Q: The target is the restriction endonuclease type II EcoRII C-terminal domain-containing protein from Candidatus Moranbacteria bacterium.

Target sequence: MLPSLSQSRKARAGSAFEIVLRTLFKRLDYPFDEQQVINGQPDFLMPSRNHYDGNPMDCIIFTVKRTLRERWRQIVTEGTRGLGFYLATIDESISTKQLGEMRDNRIHLVIPASIKNRIETYTTALNVITYEEFFRHHLDPAVTRWRANGII

Starting minibinder: MRSEAFREAERLLYKRAIALVRKGQDEEGLALLEAIQALFEEDNPRVRRAVVEVRRRIAGRLQ

A: Every structure and outcome here is a computed prediction, not a laboratory measurement.

Q: The first candidate changes the binder's R to K at position 2, I to K at 36, A to Y at 38 and F to D at 40. The original residues graze target L28, V20 and I90/P112, and rest on L24, respectively. Is it predicted to bind better?

A: No, far worse, with no reliable pose. Putting charges against hydrophobic V20 and L24 may be costly. The starting design remains the template.

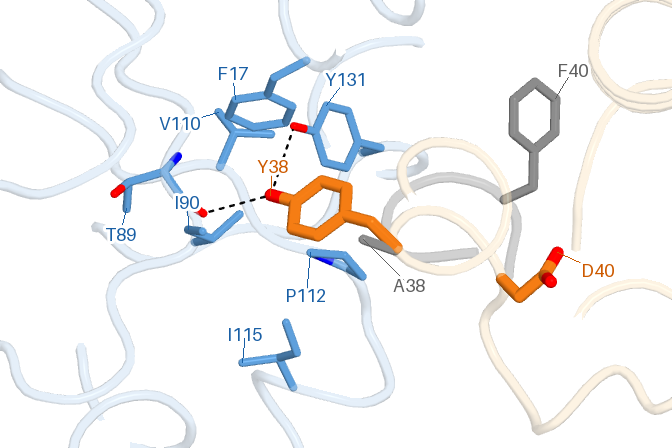
Substitutions at 38 and 40 near target F17, I90 and Y131, with old side chains gray, new ones orange and target residues blue. Each close-up shows one of several predicted models, with close polar atoms joined by dashes; some don't hold up in repeat predictions, and the text doesn't count them.

Q: Next come F to I at position 6, A to V at 9, L to Y at 13 and A to S at 35. These touch target L24/L28/F135, R27, I19/V20/T23 and A16, respectively. Beneficial, detrimental or neutral?

A: Predicted neutral, so the template stays. Binder Y13 hydrogen-bonds to target T23 and S35 to the F17 backbone, while I6 makes less contact. Gains and losses may cancel.

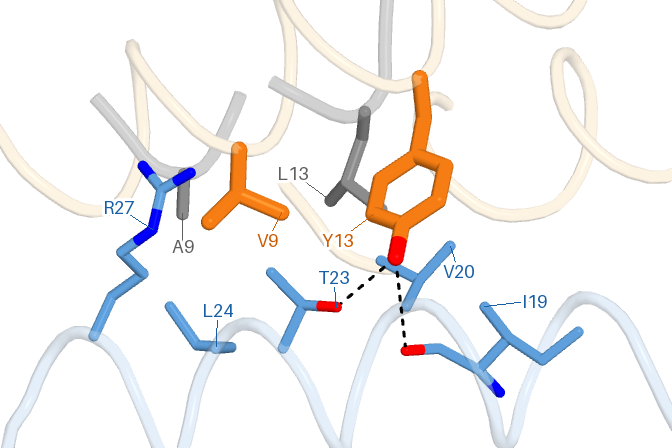
Substitutions at 9 and 13 beside target I19, T23 and R27.

Q: Take R to V at position 16, A to W at 35, A to D at 38 and E to L at 41, which lie by target I19, A16, P112 and A113, respectively. Is stronger binding predicted?

A: No, it appears much weaker, and no dependable pose emerges. Tryptophan may be too bulky against the target helix, though any of the four could be responsible.

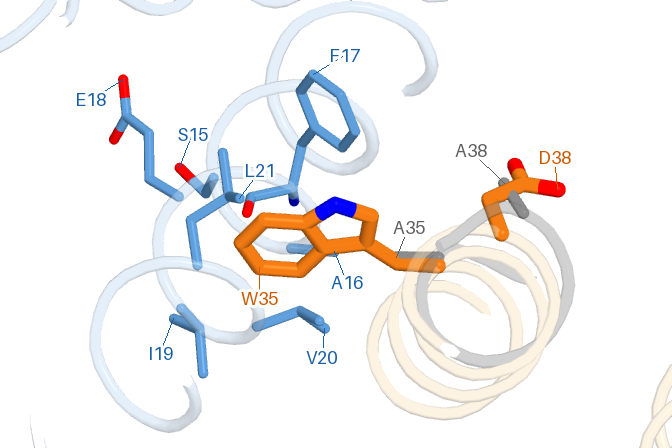
Substitutions at 35 and 38, overlaid on the template's pose, near target A16 and F17.

Q: What about R to E at position 2, L to N at 12, L to R at 32 and A to L at 35? These meet target L28, R27, A16/I19 and A16. Is the predicted effect on affinity positive, negative or null?

A: Negative. Binder L35 reaches target F17 and V20, but L13 and R16 lose I19. R32 brings charge against target I19 and V20, a plausible cost.

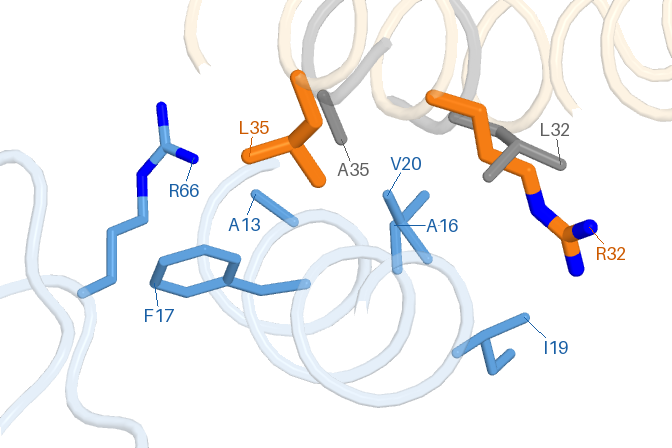
Substitutions at 32 and 35 beside target A16, I19 and V20.

Q: Binder A9 sits against target R27. Which way does A to F at position 9 shift predicted affinity?

A: Sharply downward, leaving the pose uncertain. Valine fitted in an earlier combination, so a ring probably exceeds the available space.

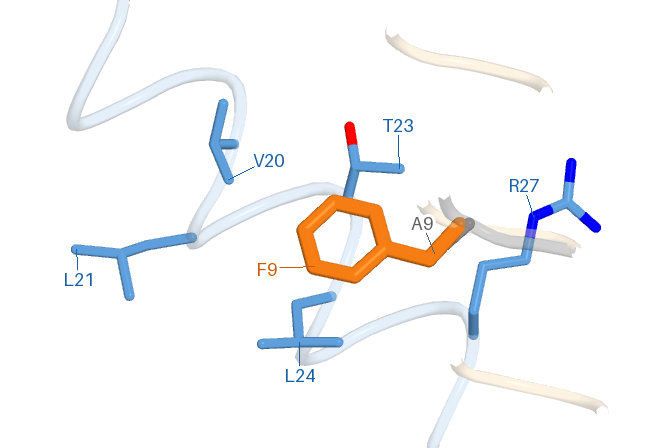
Substitution at 9, overlaid on the template's pose, near target T23, L24 and R27.

Q: Binder R2 brushes target L28. Is R to I at position 2 harmful or helpful?

A: Neither, by prediction. Isoleucine settles against target R136, suggesting that arginine is dispensable here.

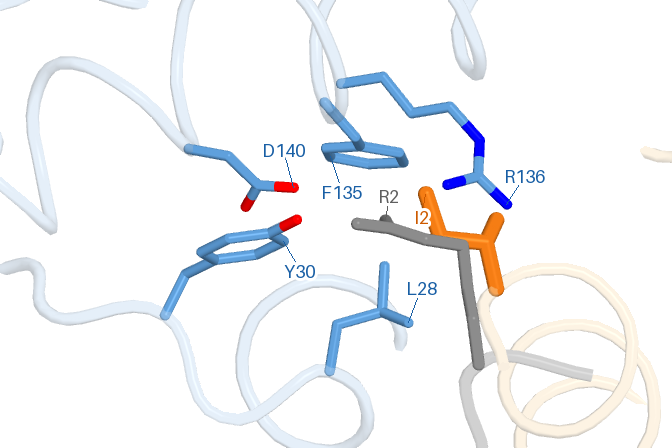
Substitution at 2 near target L28, F135 and R136.

Q: Consider E to R at position 8, A to E at 35, F to P at 40 and E to D at 41. Binder E8 forms a salt bridge with target R27; the others touch A16, L24 and A113. Is this a better predicted binder?

A: No, far worse, without a credible pose. Reversing the charge facing target R27 and removing the ring from L24 could both contribute.

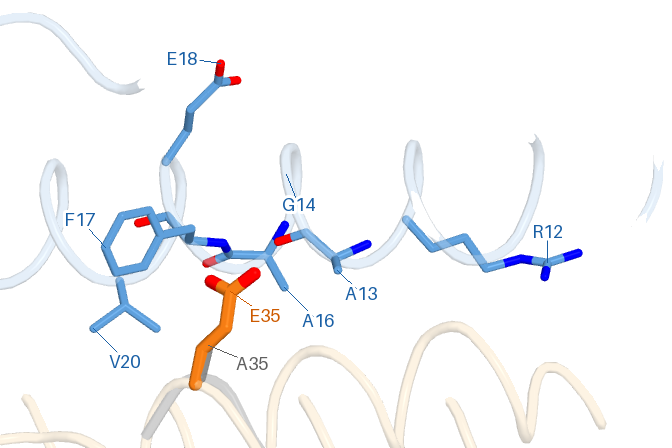
Substitution at 35, overlaid on the template's pose, near target A16 and F17.

Q: Binder F6 lies against target L24, L28 and F135. Which label fits F to I at position 6 alone: beneficial, detrimental or neutral?

A: Beneficial, with a large predicted gain, and it becomes the template. Isoleucine only skims target L24 and L28, so the contacts do not explain the improvement.

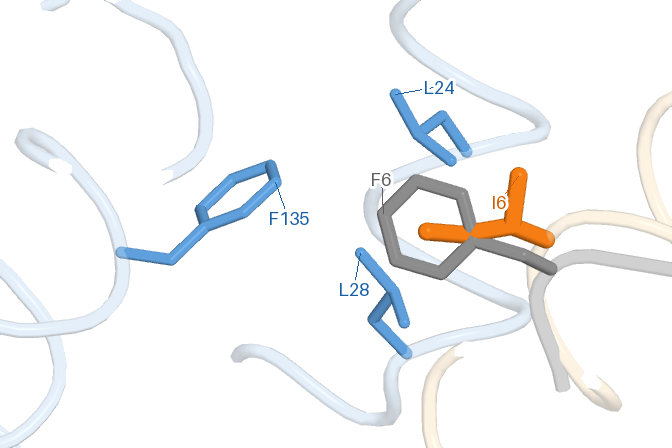
Substitution at 6 beside target L24, L28 and F135.

Q: Now E to F at position 8, R to E at 16, A to L at 35 and L to F at 62. The first three touch target R27 (lightly), I19 and A16; the last makes no lasting contact. Is stronger binding expected?

A: No, much weaker. Binder L35 adds target F17 and I90, but contacts with R12 and I19 thin out, suggesting a poorer overall fit.

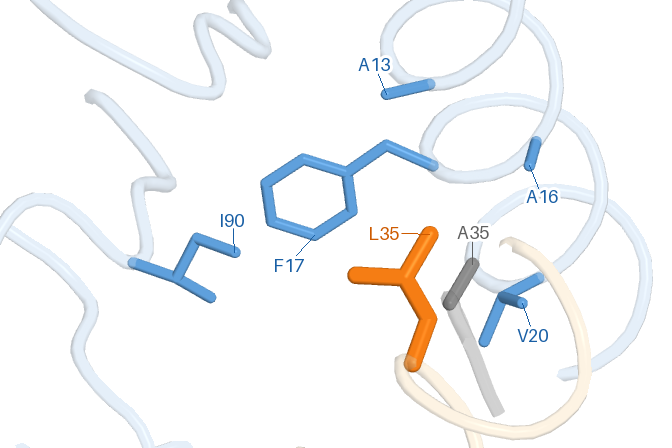
Substitution at 35 among target A16, F17 and I90.

Q: Another candidate has L to F at position 12, E to R at 27, A to E at 35 and E to D at 41. The originals meet target R27, R12, A16 and A113. Is the predicted effect positive, negative or null?

A: Strongly negative. Binder E35 gains a salt bridge to target R66, but positions 27 and 41 disengage. Target R12 may repel the new arginine, and aspartate may be too short to hydrogen-bond with the A113 backbone.

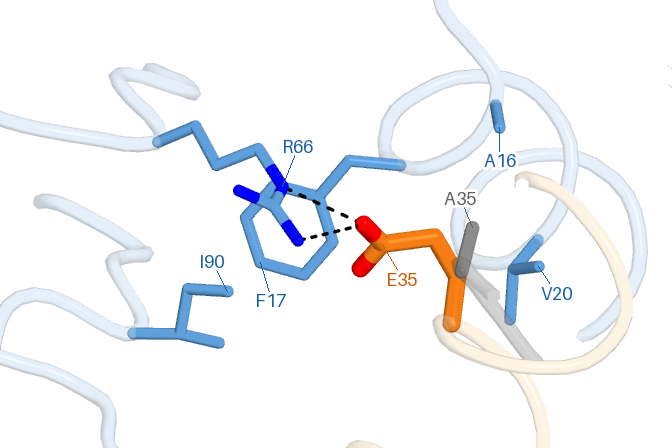
Substitution at 35 near target A16, F17 and R66.

Q: Binder A5 grazes target R27 and L28, and R16 rests on I19. Where does predicted affinity go with A to E at position 5 and R to Y at 16?

A: Steeply downward. Both new residues make only glancing contact, and binder A9 loses target L24. These small changes leave the drop largely unexplained.

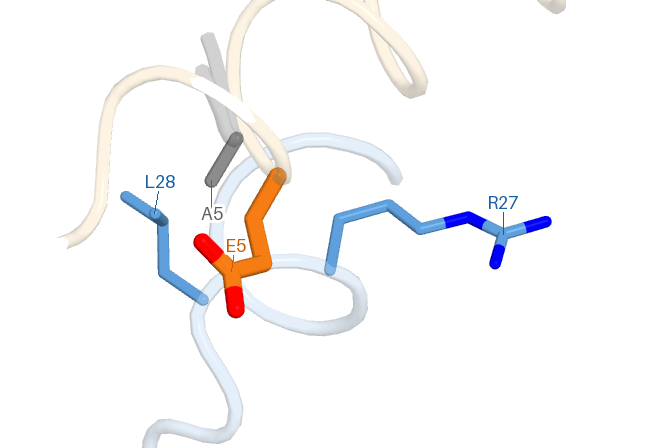
Substitution at 5 beside target R27 and L28.

Q: Binder L13 covers target I19, V20 and T23. Is L to Y at position 13 alone harmful or helpful?

A: Very harmful, apparently, with no trustworthy pose predicted. Tyrosine was accommodated alongside V9 and S35, so its fit probably depends on those neighbours.

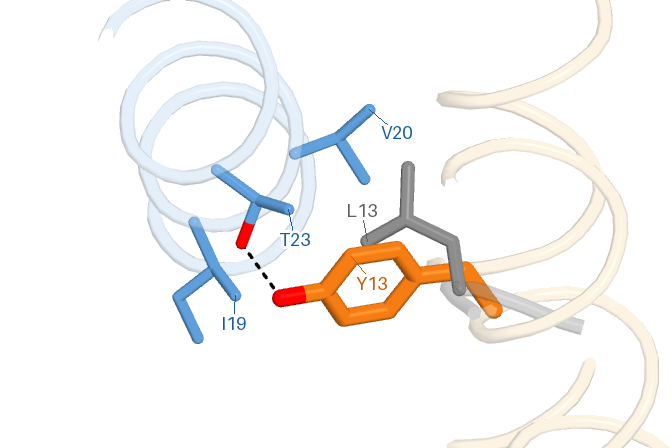
Substitution at 13 against target I19, V20 and T23.

Q: Next are E to D at position 8, which skims target R27, and A to M at 35, which touches A16. Is the candidate predicted to be better?

A: Yes, and both enter the template. Binder D8 forms a salt bridge with target R27, while M35 spreads across A16, F17, V20 and I90. Charge pairing and flexible hydrophobic packing could each help.

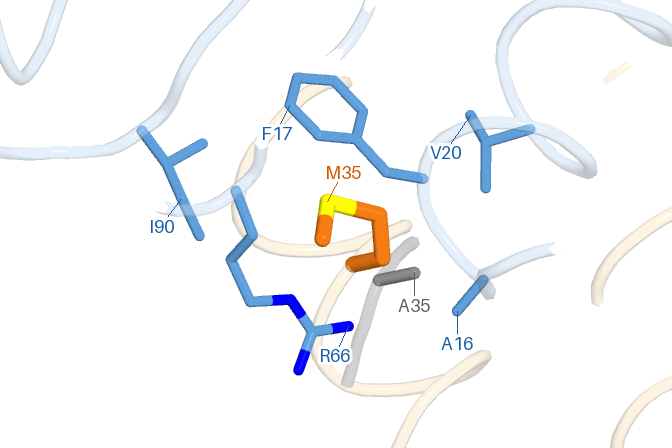
Substitution at 35 among target A16, F17, V20 and I90.

Q: Take L to R at position 12, against target R27, and R to Y at 16, against I19 and near R22. Beneficial, detrimental or neutral?

A: Predicted neutral. Binder Y16 keeps target I19 and removes a like-charge pairing with R22, while the new arginine creates one with R27. These may offset each other.

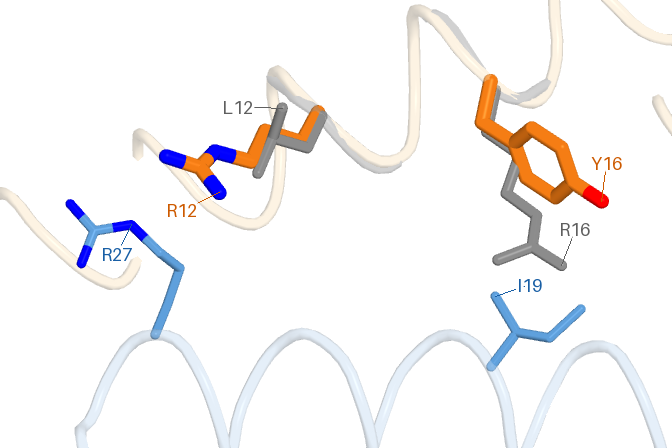
Substitutions at 12 and 16 beside target R27 and I19.

Q: Now A to R at position 5, D to T at 8, L to F at 32 and M to L at 35. Binder A5 and D8 face target R27; L32 and M35 cover the patch around A16. Is tighter binding predicted?

A: No, it appears far weaker. Binder R5 pairs with target D29 and L35 keeps methionine's partners, but the R27 salt bridge disappears and binder L13 loses I19. The ring at 32 might be crowding that area.

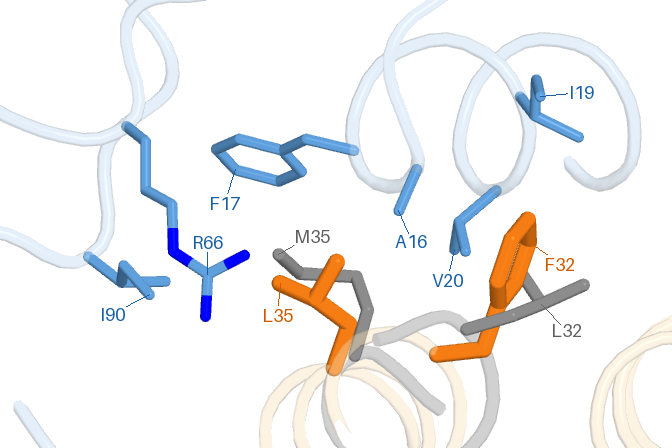
Substitutions at 32 and 35 near target A16, I19 and V20.

Q: Consider A to Q at position 5, L to E at 12, A to L at 38 and L to M at 39. The alanines graze target R27/L28 and P112/S114, L12 touches R27, and L39 contacts F17, V20, P112 and Y131. Is the predicted effect positive, negative or null?

A: Positive, and all four join the template. Binder Q5 hydrogen-bonds to target D29 and the R27 backbone, and E12 takes over the R27 salt bridge from D8. Binder L38 nestles against target I90, P112 and I115, while M39 trades P112 for L21. Polar and hydrophobic matching both seem improved, though no substitution can be credited alone.

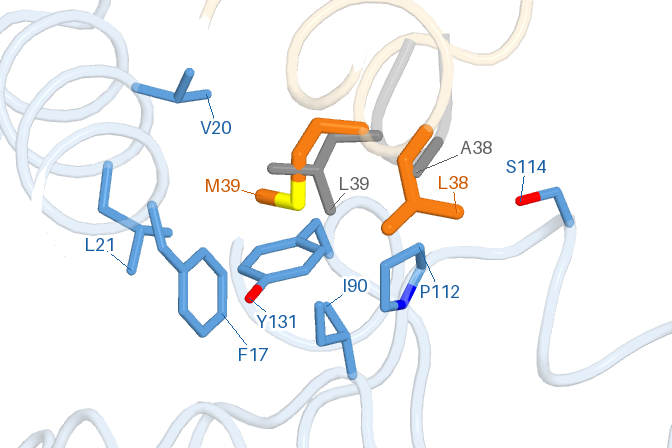
Substitutions at 38 and 39 among target F17, I90, P112 and Y131.

Q: Binder R16 touches target I19, and E28 touches R12. Which way do R to Y at position 16 and E to D at 28 move predicted affinity?

A: Neither way, so the template stands. Binder D28 gains a salt bridge to target R12, but D8 loses contact with R27, perhaps balancing it.

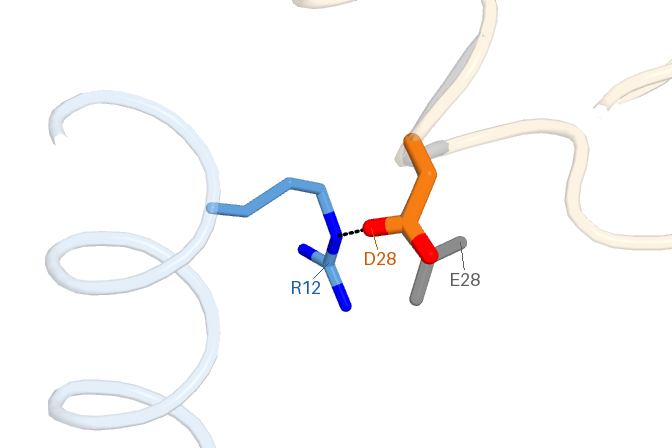
Substitution at 28 beside target R12.

Q: Which design comes out best overall?

A: The template carrying Q5, I6, D8, E12, M35, L38 and M39, predicted to bind far better than the start.

Final sequence: MRSEQIRDAERELYKRAIALVRKGQDEEGLALLEMIQLMFEEDNPRVRRAVVEVRRRIAGRLQ

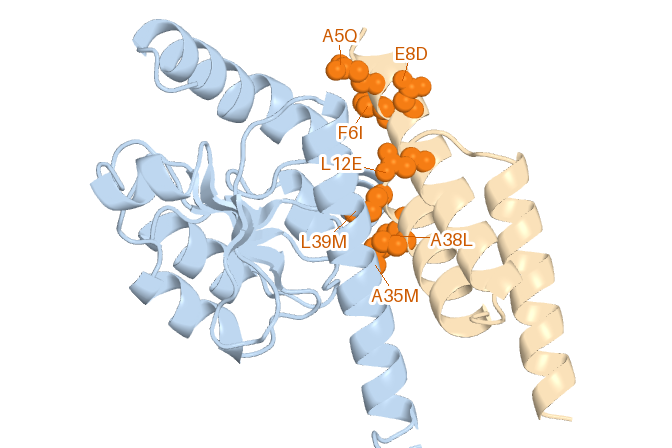
The final complex, with the target pale blue, the binder pale orange and substituted side chains as orange spheres.

Q: What does this target want from a binder?

A: The predictions favor non-aromatic hydrophobic side chains at binder positions 13, 32, 35 and 39, covering target A16, F17, I19 and V20, with leucine at 38 against I90 and P112 and F40 retained on L24. Around this core they favor acids at 8 and 12 facing target R27, acids at 27 and 28 facing R12, and glutamine at 5 for hydrogen bonding.

Position 9 seems best kept small, and isoleucine at 6 gives the clearest single gain despite making less contact. The predictions disfavor phenylalanine at 9 and tyrosine alone at 13. Charges on the hydrophobic patch, and leucine or tryptophan at 35, also accompany losses, though only in combinations. Extra contacts do not ensure a better prediction.